Designing a nanobody against a GSKIP domain protein

The target is a GSKIP domain-containing protein from butterflies (Papilionoidea). Its site is mostly helical, mixing greasy side chains with charged ones. The binder is a nanobody, which has three loops, CDR1 to CDR3, on a framework.

The target sequence: MSEQVLDQNTWPKEAEAAINDIKKHVKTACISTALKNTNQCVYLNLTTLEDLNYCIEMSAAGFRVVGRKYDDTNLATIENMNYETPYALLNSISQKYRESFGGELMNKLLDLAKKTDG

The starting nanobody: QVQLQESGGGLVQAGGSLRLSCAASGSDSRINVMGWYRQAPGKQRELVAAITELGKASYANSVKGRFTISRDNAANTVYLQMNSLKPEDTAVYYCNVLEAEYGGDIEQYWGQGTQVTVSS

Numbering runs sequentially along each chain, and every swap is in the nanobody. The structures and binding effects here are a model's educated guesses, and none is measured. Each mutant is built on and compared with the current lead, initially the starting design.

The first mutant combines Asn32Thr (CDR1), Leu54Ile (CDR2) and Leu98Gly (CDR3). Asn32 hydrogen-bonds to the backbone of target Arg98, Leu54 meets target Gln95 and Glu99, and Leu98 rests on target Leu105. After these swaps, predicted affinity is much lower, and no convincing pose emerges. Glycine removes a greasy contact, though any of the swaps could be responsible.

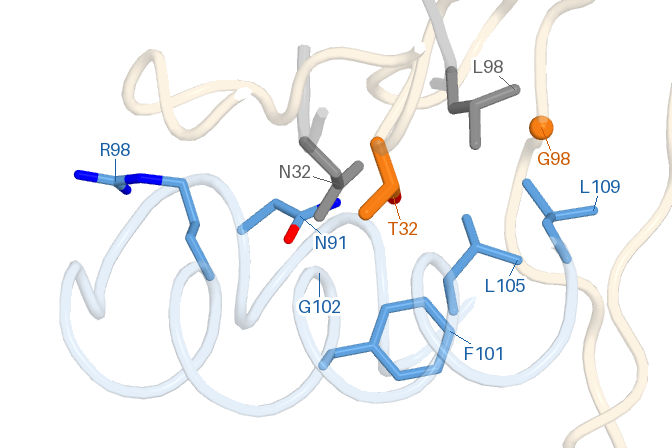
Asn32Thr and Leu98Gly near target Arg98, Phe101 and Leu105, with old side chains gray, new ones orange and target residues blue. Only one of the repeated predictions is pictured each time, with dashes for its possible hydrogen bonds; the discussion ignores those that don't recur across predictions.

Ser58Tyr changes a small CDR2 residue lying against target Met106 and Leu110. With it, the modelled hold loosens. The pose becomes uncertain, perhaps because the ring is awkward to fit in this particular design.

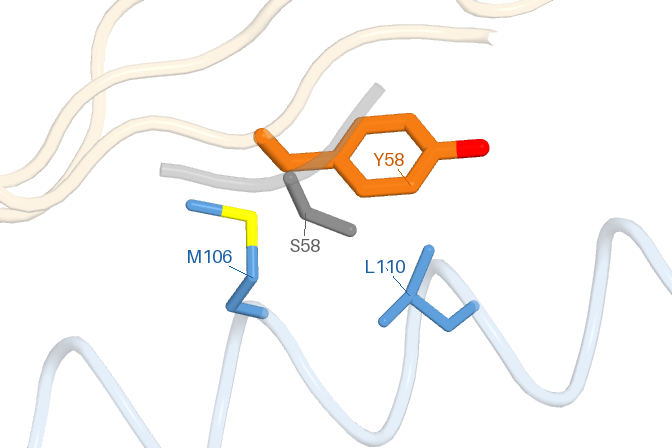
Ser58Tyr beside target Met106 and Leu110.

Next come Asn32Asp, Ala50Lys and Thr52Tyr. Asn32 bonds to target Arg98, while in CDR2 both Ala50 and Thr52 touch target Met106, with Thr52 also bonding to target Glu99. For this variant, predicted affinity declines sharply, leaving no reliable pose. A charge and a bulky ring may both be unwelcome beside the methionine.

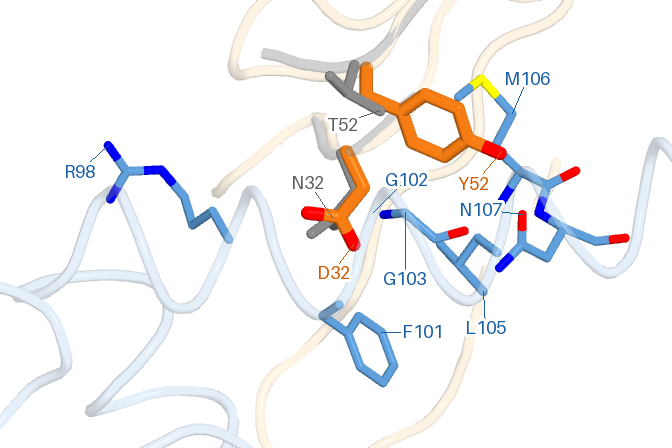
Thr52Tyr and Asn32Asp overlaid on the earlier pose, near target Arg98 and Met106.

Ile31Asn, Ile51Thr and Gly104Gln alter one residue per loop. Ile31 has no stable contact, Ile51 grazes target Met106, and Gly104 brushes target Tyr87 and Phe101. The way I read the prediction, this is a gain for binding, and the trio becomes the current lead. The pose shifts: Asn31 meets target Phe101, and Val33 and Ala50 reach target Leu109, while Glu53 loses its salt bridge to target Arg98 and Thr52 its bond to target Glu99. Thr51 and Gln104 add no firm contact, so the new seating may be what helps.

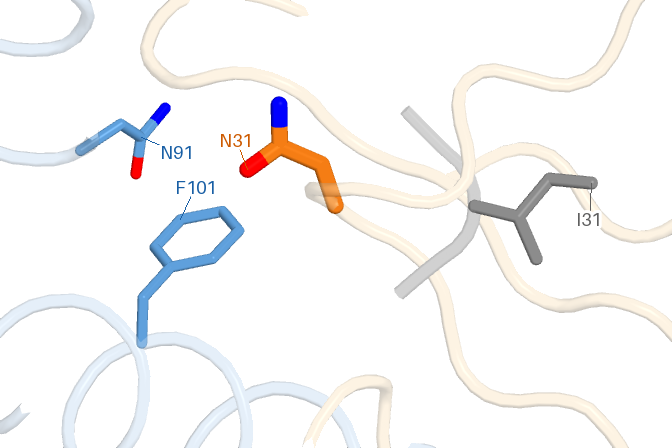
Ile31Asn near target Asn91 and Phe101, with the old binder overlaid on the new pose.

In CDR3, Glu99Ser replaces a residue with no steady partner, and Tyr102Arg replaces a ring lying against target Asp21 and Tyr87. The predicted change in binding is an increase, so both join the current lead. Arg102 keeps the Tyr87 contact and forms a salt bridge with Asp21, probably a better match for that acid. Ser99 stays unengaged, while Gly103 gains a backbone bond to target Lys108.

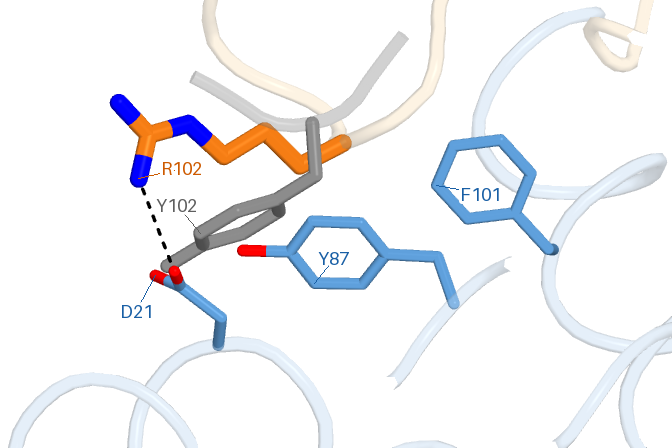
Tyr102Arg with target Asp21, Tyr87 and Phe101.

Val33Phe and Leu54Phe introduce aromatic rings. Val33, in CDR1, nestles among target Leu105, Met106 and Leu109, and Leu54 touches target Glu99. When you put these in, predicted affinity falls steeply. No dependable pose remains, and I suspect the valine's niche is too tight for phenylalanine.

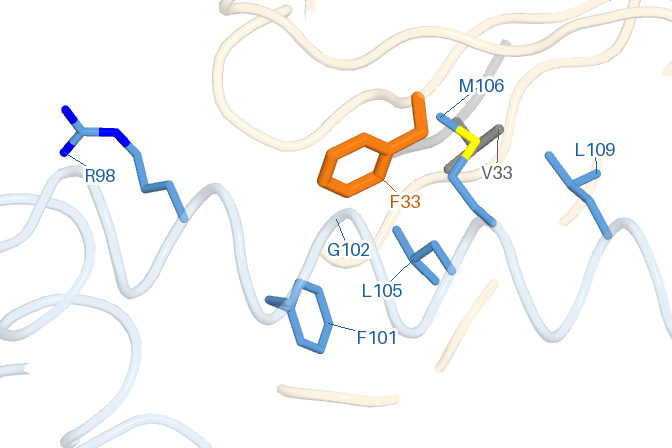
Val33Phe among target Leu105, Met106 and Leu109.

Thr51Asn (CDR2) and Gln108Gly (CDR3) change residues that only skim target Met106 and Leu112, respectively. After these swaps, computed affinity is far lower, with no settled pose. Such faint contacts don't explain it, though the nanobody's own loop structure may suffer.

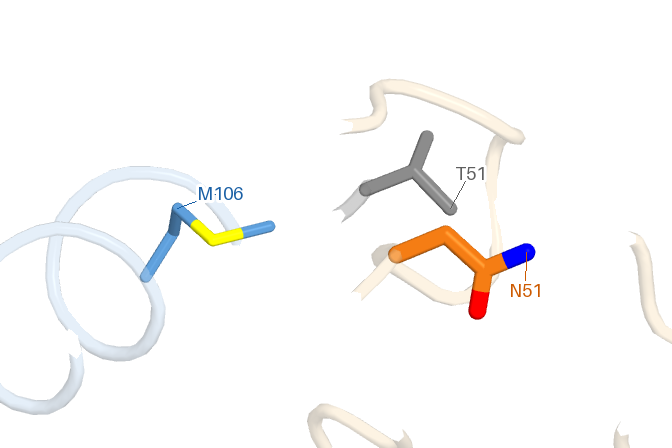
Thr51Asn near target Met106.

Arg102Tyr alone restores the tyrosine where arginine pairs with target Asp21 and touches Tyr87. With it, the predicted hold loosens. The ring contacts target Lys24, His25, Tyr87 and Phe101, even hydrogen-bonding to Lys24, but the salt bridge and Gly103's backbone bond disappear. The charge pairing seems worth more than the broader contact.

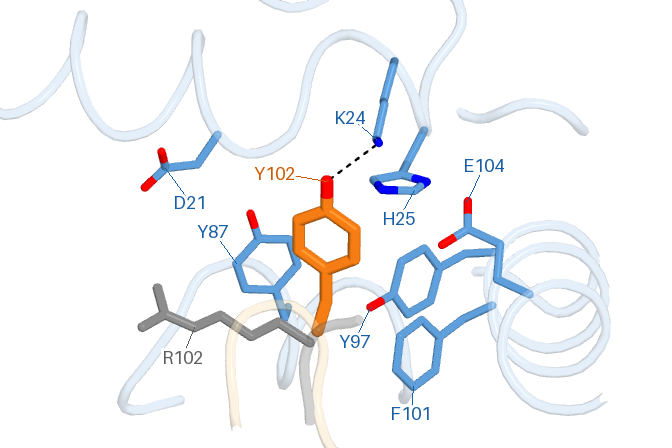
Arg102Tyr near target Asp21, Lys24, His25 and Tyr87.

Thr51Ile reverts a residue at the fringe of target Met106. For this variant, modelled affinity holds about steady, and the current lead stays. Isoleucine makes equally faint contact, suggesting that Thr51 contributed little to the earlier gain.

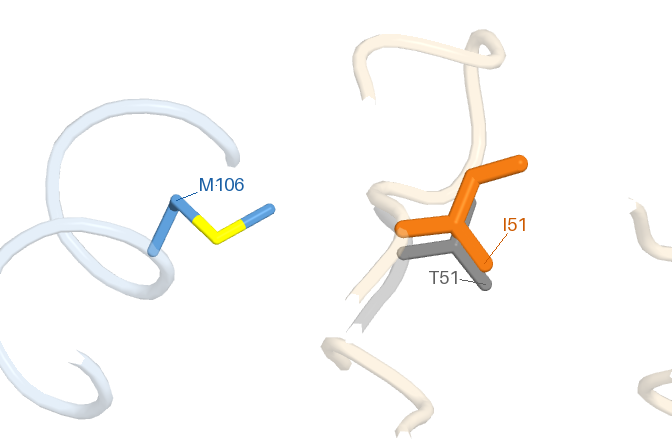
Thr51Ile near target Met106.

Asn31Ile comes paired with Arg102Tyr. Asn31 currently bonds to target Asn91 and leans on Phe101, while Arg102 bridges to target Asp21. I read this as a predicted loss for binding. Ile31 finds no lasting partner, the salt bridge goes, and Val33 slips off target Leu105 and Leu109. Since Arg102Tyr hurts alone, the share due to position 31 is unclear.

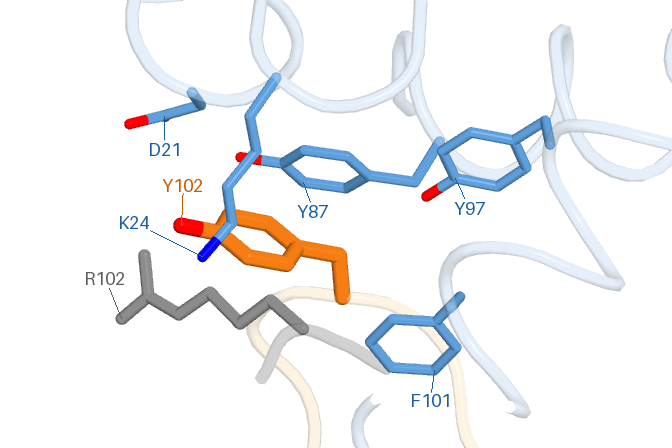
Arg102Tyr near target Asp21, Tyr87 and Phe101.

Asn32Arg, Ala57Ser (CDR2) and Arg102Lys arrive together. Asn32 now just brushes target Leu105, Ala57 grazes target Met106, and Arg102 engages target Asp21 and Tyr87. The computed change in binding is a decrease. Positions 32 and 57 remain marginal, and Lys102 holds no steady contact. Although Glu53 regains its bridge to target Arg98, lysine may lack the reach and flat head that suit arginine here.

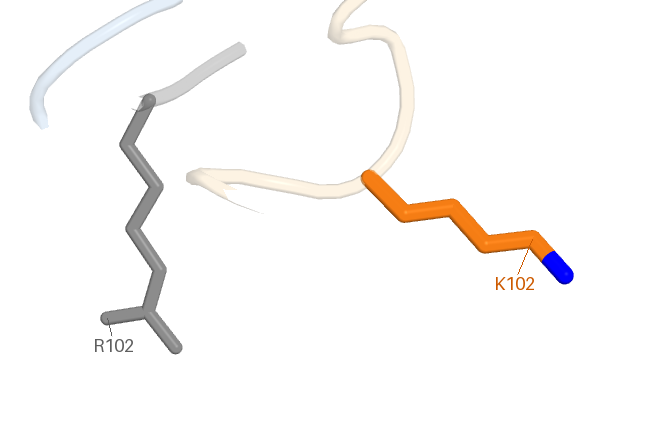
Arg102Lys, with the old binder overlaid on the new pose and no target residue close enough to draw.

Asn32Ala and Asn96Gly trim side chains that scarcely reach target Leu105 and Leu109, respectively. When you make these swaps, predicted affinity falls a long way, and no credible pose is found. The contacts offer little explanation, but a glycine at the base of CDR3 could make that loop floppier.

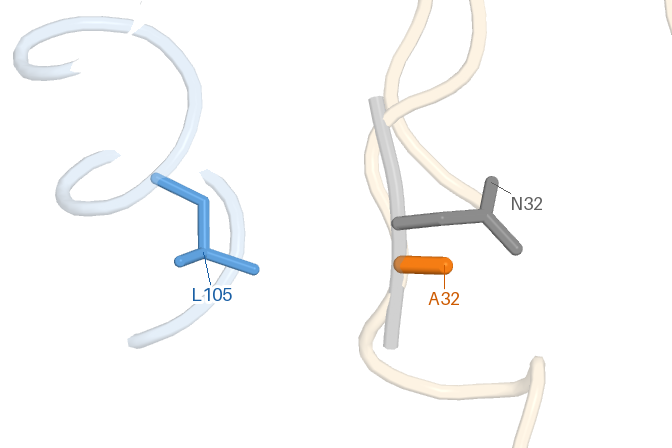
Asn32Ala near target Leu105.

Asn31Thr, Asn32Val and Val33Arg rewrite a stretch of CDR1 that touches target Asn91, Phe101, Leu105, Met106 and Leu109. Afterward, modelled affinity is much lower, with no trustworthy pose. A long, charged arginine among greasy target residues is my main suspect, though it isn't tested alone.

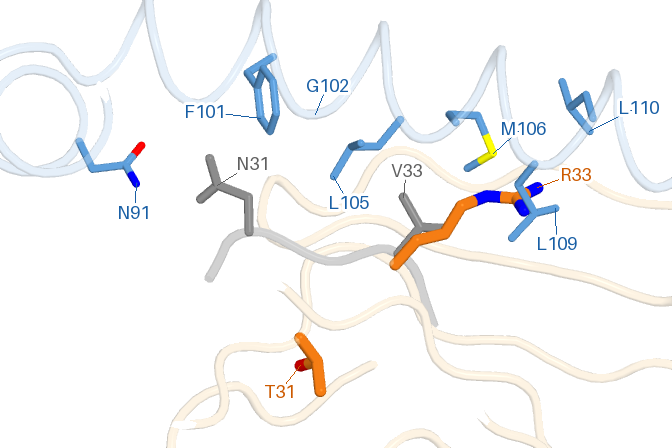
Val33Arg and Asn31Thr overlaid on the earlier pose, near target Asn91, Leu105, Met106 and Leu109.

Asn31Asp and Val33Ser revisit that loop, where Asn31 bonds to target Asn91 and Val33 fills the spot by target Leu105, Met106 and Leu109. With them, the predicted hold loosens greatly, and the model cannot place the nanobody reliably. Serine may leave the greasy spot underfilled, and aspartate cannot donate a hydrogen bond as asparagine does.

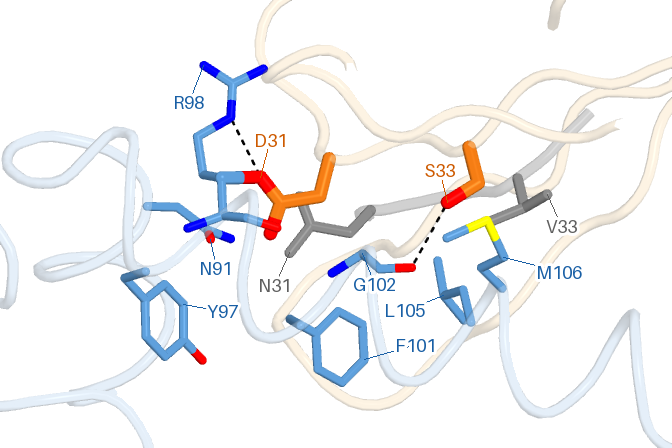
Val33Ser and Asn31Asp near target Asn91, Phe101, Leu105 and Met106.

Ala57Val and Ser58Asp change CDR2 neighbors, the first grazing target Met106 and the second resting on it. For this pair, expected affinity holds roughly steady, and neither is kept. Val57 stays peripheral and Asp58 touches target Met106 and Leu110, so this edge may be exposed enough to tolerate a charge.

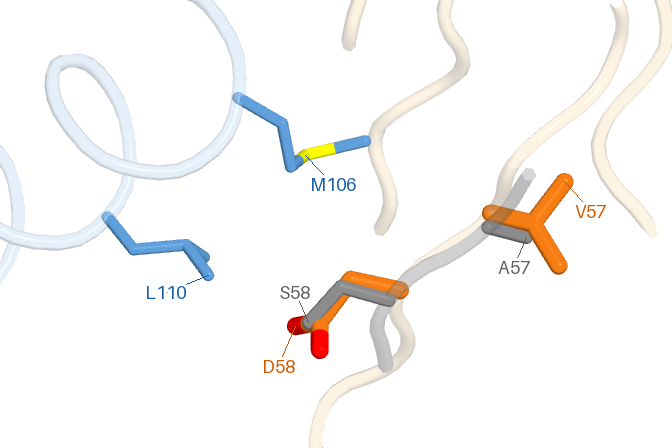
Ser58Asp and Ala57Val beside target Met106 and Leu110.

Gly103Met adds a side chain to a CDR3 residue whose backbone bonds to target Lys108. As I see the prediction, it is a gain for binding, and it enters the current lead. Methionine lies across target Phe101, Glu104, Leu105 and Lys108, probably covering greasy surface that glycine left bare. Gln104 now bonds to target Asp21, and Asn31 switches from target Asn91 to the backbone of Arg98.

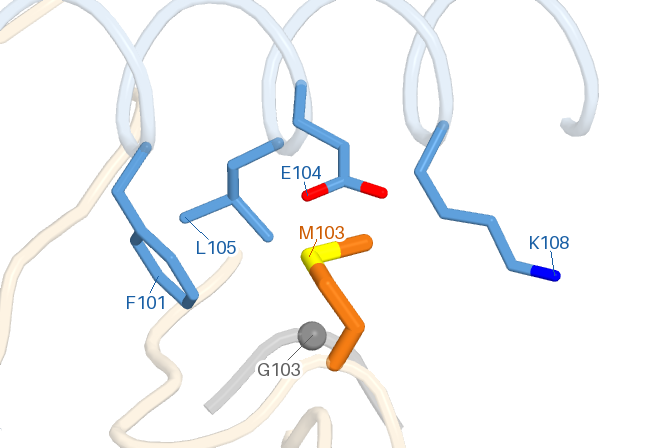
Gly103Met against target Phe101, Glu104, Leu105 and Lys108.

Leu54Val and Ser58Tyr alter residues touching target Glu99 and target Met106 and Leu110, respectively. The predicted change in binding is about nil, so the current lead stands. Both new residues keep those contacts. The tyrosine that hurt the starting design is tolerated here, perhaps thanks to the shifted pose or the accompanying valine.

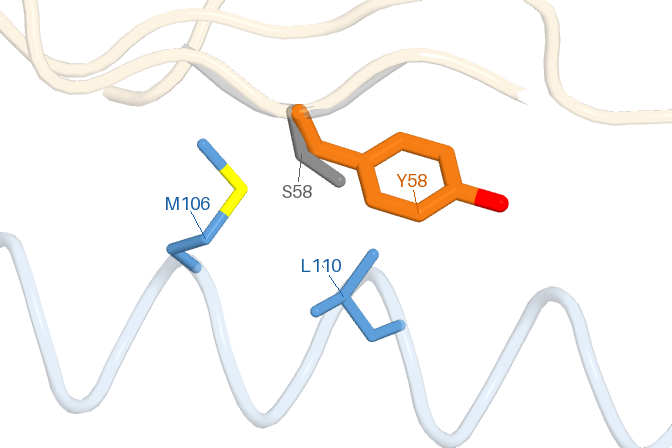
Ser58Tyr beside target Met106 and Leu110.

Ala50Tyr, Leu54Gly and Glu101Asp span CDR2 and CDR3. Ala50 touches target Met106 and Leu109, Leu54 meets target Glu99, and Glu101 bonds to target Thr85 and leans on Tyr87. When you put these in, computed affinity roughly holds, and none is carried forward. Tyr50 keeps both partners, Gly54 loses its contact, and the shorter Asp101 retains only Tyr87. Val33 also leaves target Leu109, so the larger ring may be offsetting small losses.

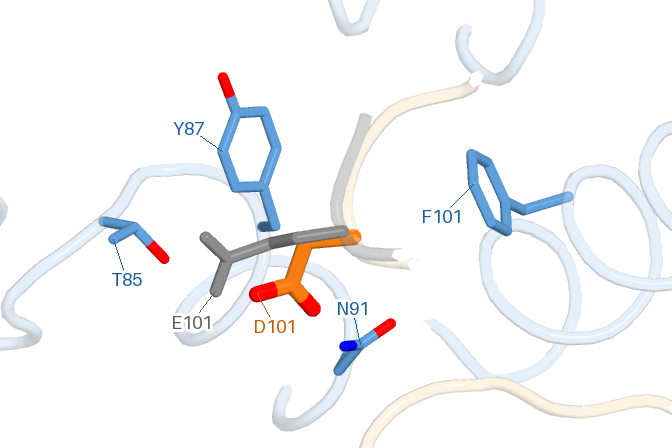
Glu101Asp near target Thr85 and Tyr87.

The best design overall carries Ile31Asn, Ile51Thr, Glu99Ser, Tyr102Arg, Gly103Met and Gly104Gln. It is predicted to bind far better than the start, with moderate confidence in its interface.

Its sequence: QVQLQESGGGLVQAGGSLRLSCAASGSDSRNNVMGWYRQAPGKQRELVAATTELGKASYANSVKGRFTISRDNAANTVYLQMNSLKPEDTAVYYCNVLSAERMQDIEQYWGQGTQVTVSS

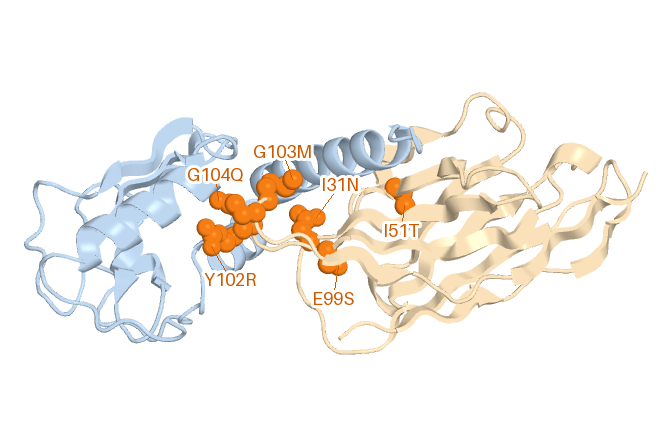
The final complex, with the target pale blue, the binder pale orange and side chains that differ from the start as orange spheres.

The predictions favor a binder that covers the target's greasy helical face, especially Phe101, Leu105, Met106 and Leu109. The nanobody does this with nonpolar residues, including Val33, Ala50, Leu98, Ile106 and Met103, the last being a gain on its own, while framework Tyr37 and Leu47 reach target Ala113. At the polar rim, the model prefers arginine at nanobody position 102 for target Asp21, with Gln104 and Asn31 supplying hydrogen bonds. Positions 54, 57 and 58 look fairly forgiving in the later designs, and 51 accepts threonine or isoleucine.

The predictions argue against tyrosine at 102, and probably lysine too. They also discourage bulky, charged or small polar replacements for Val33, and glycine at 96, 98 or 108, although those swaps only appear alongside others, so their individual blame remains uncertain.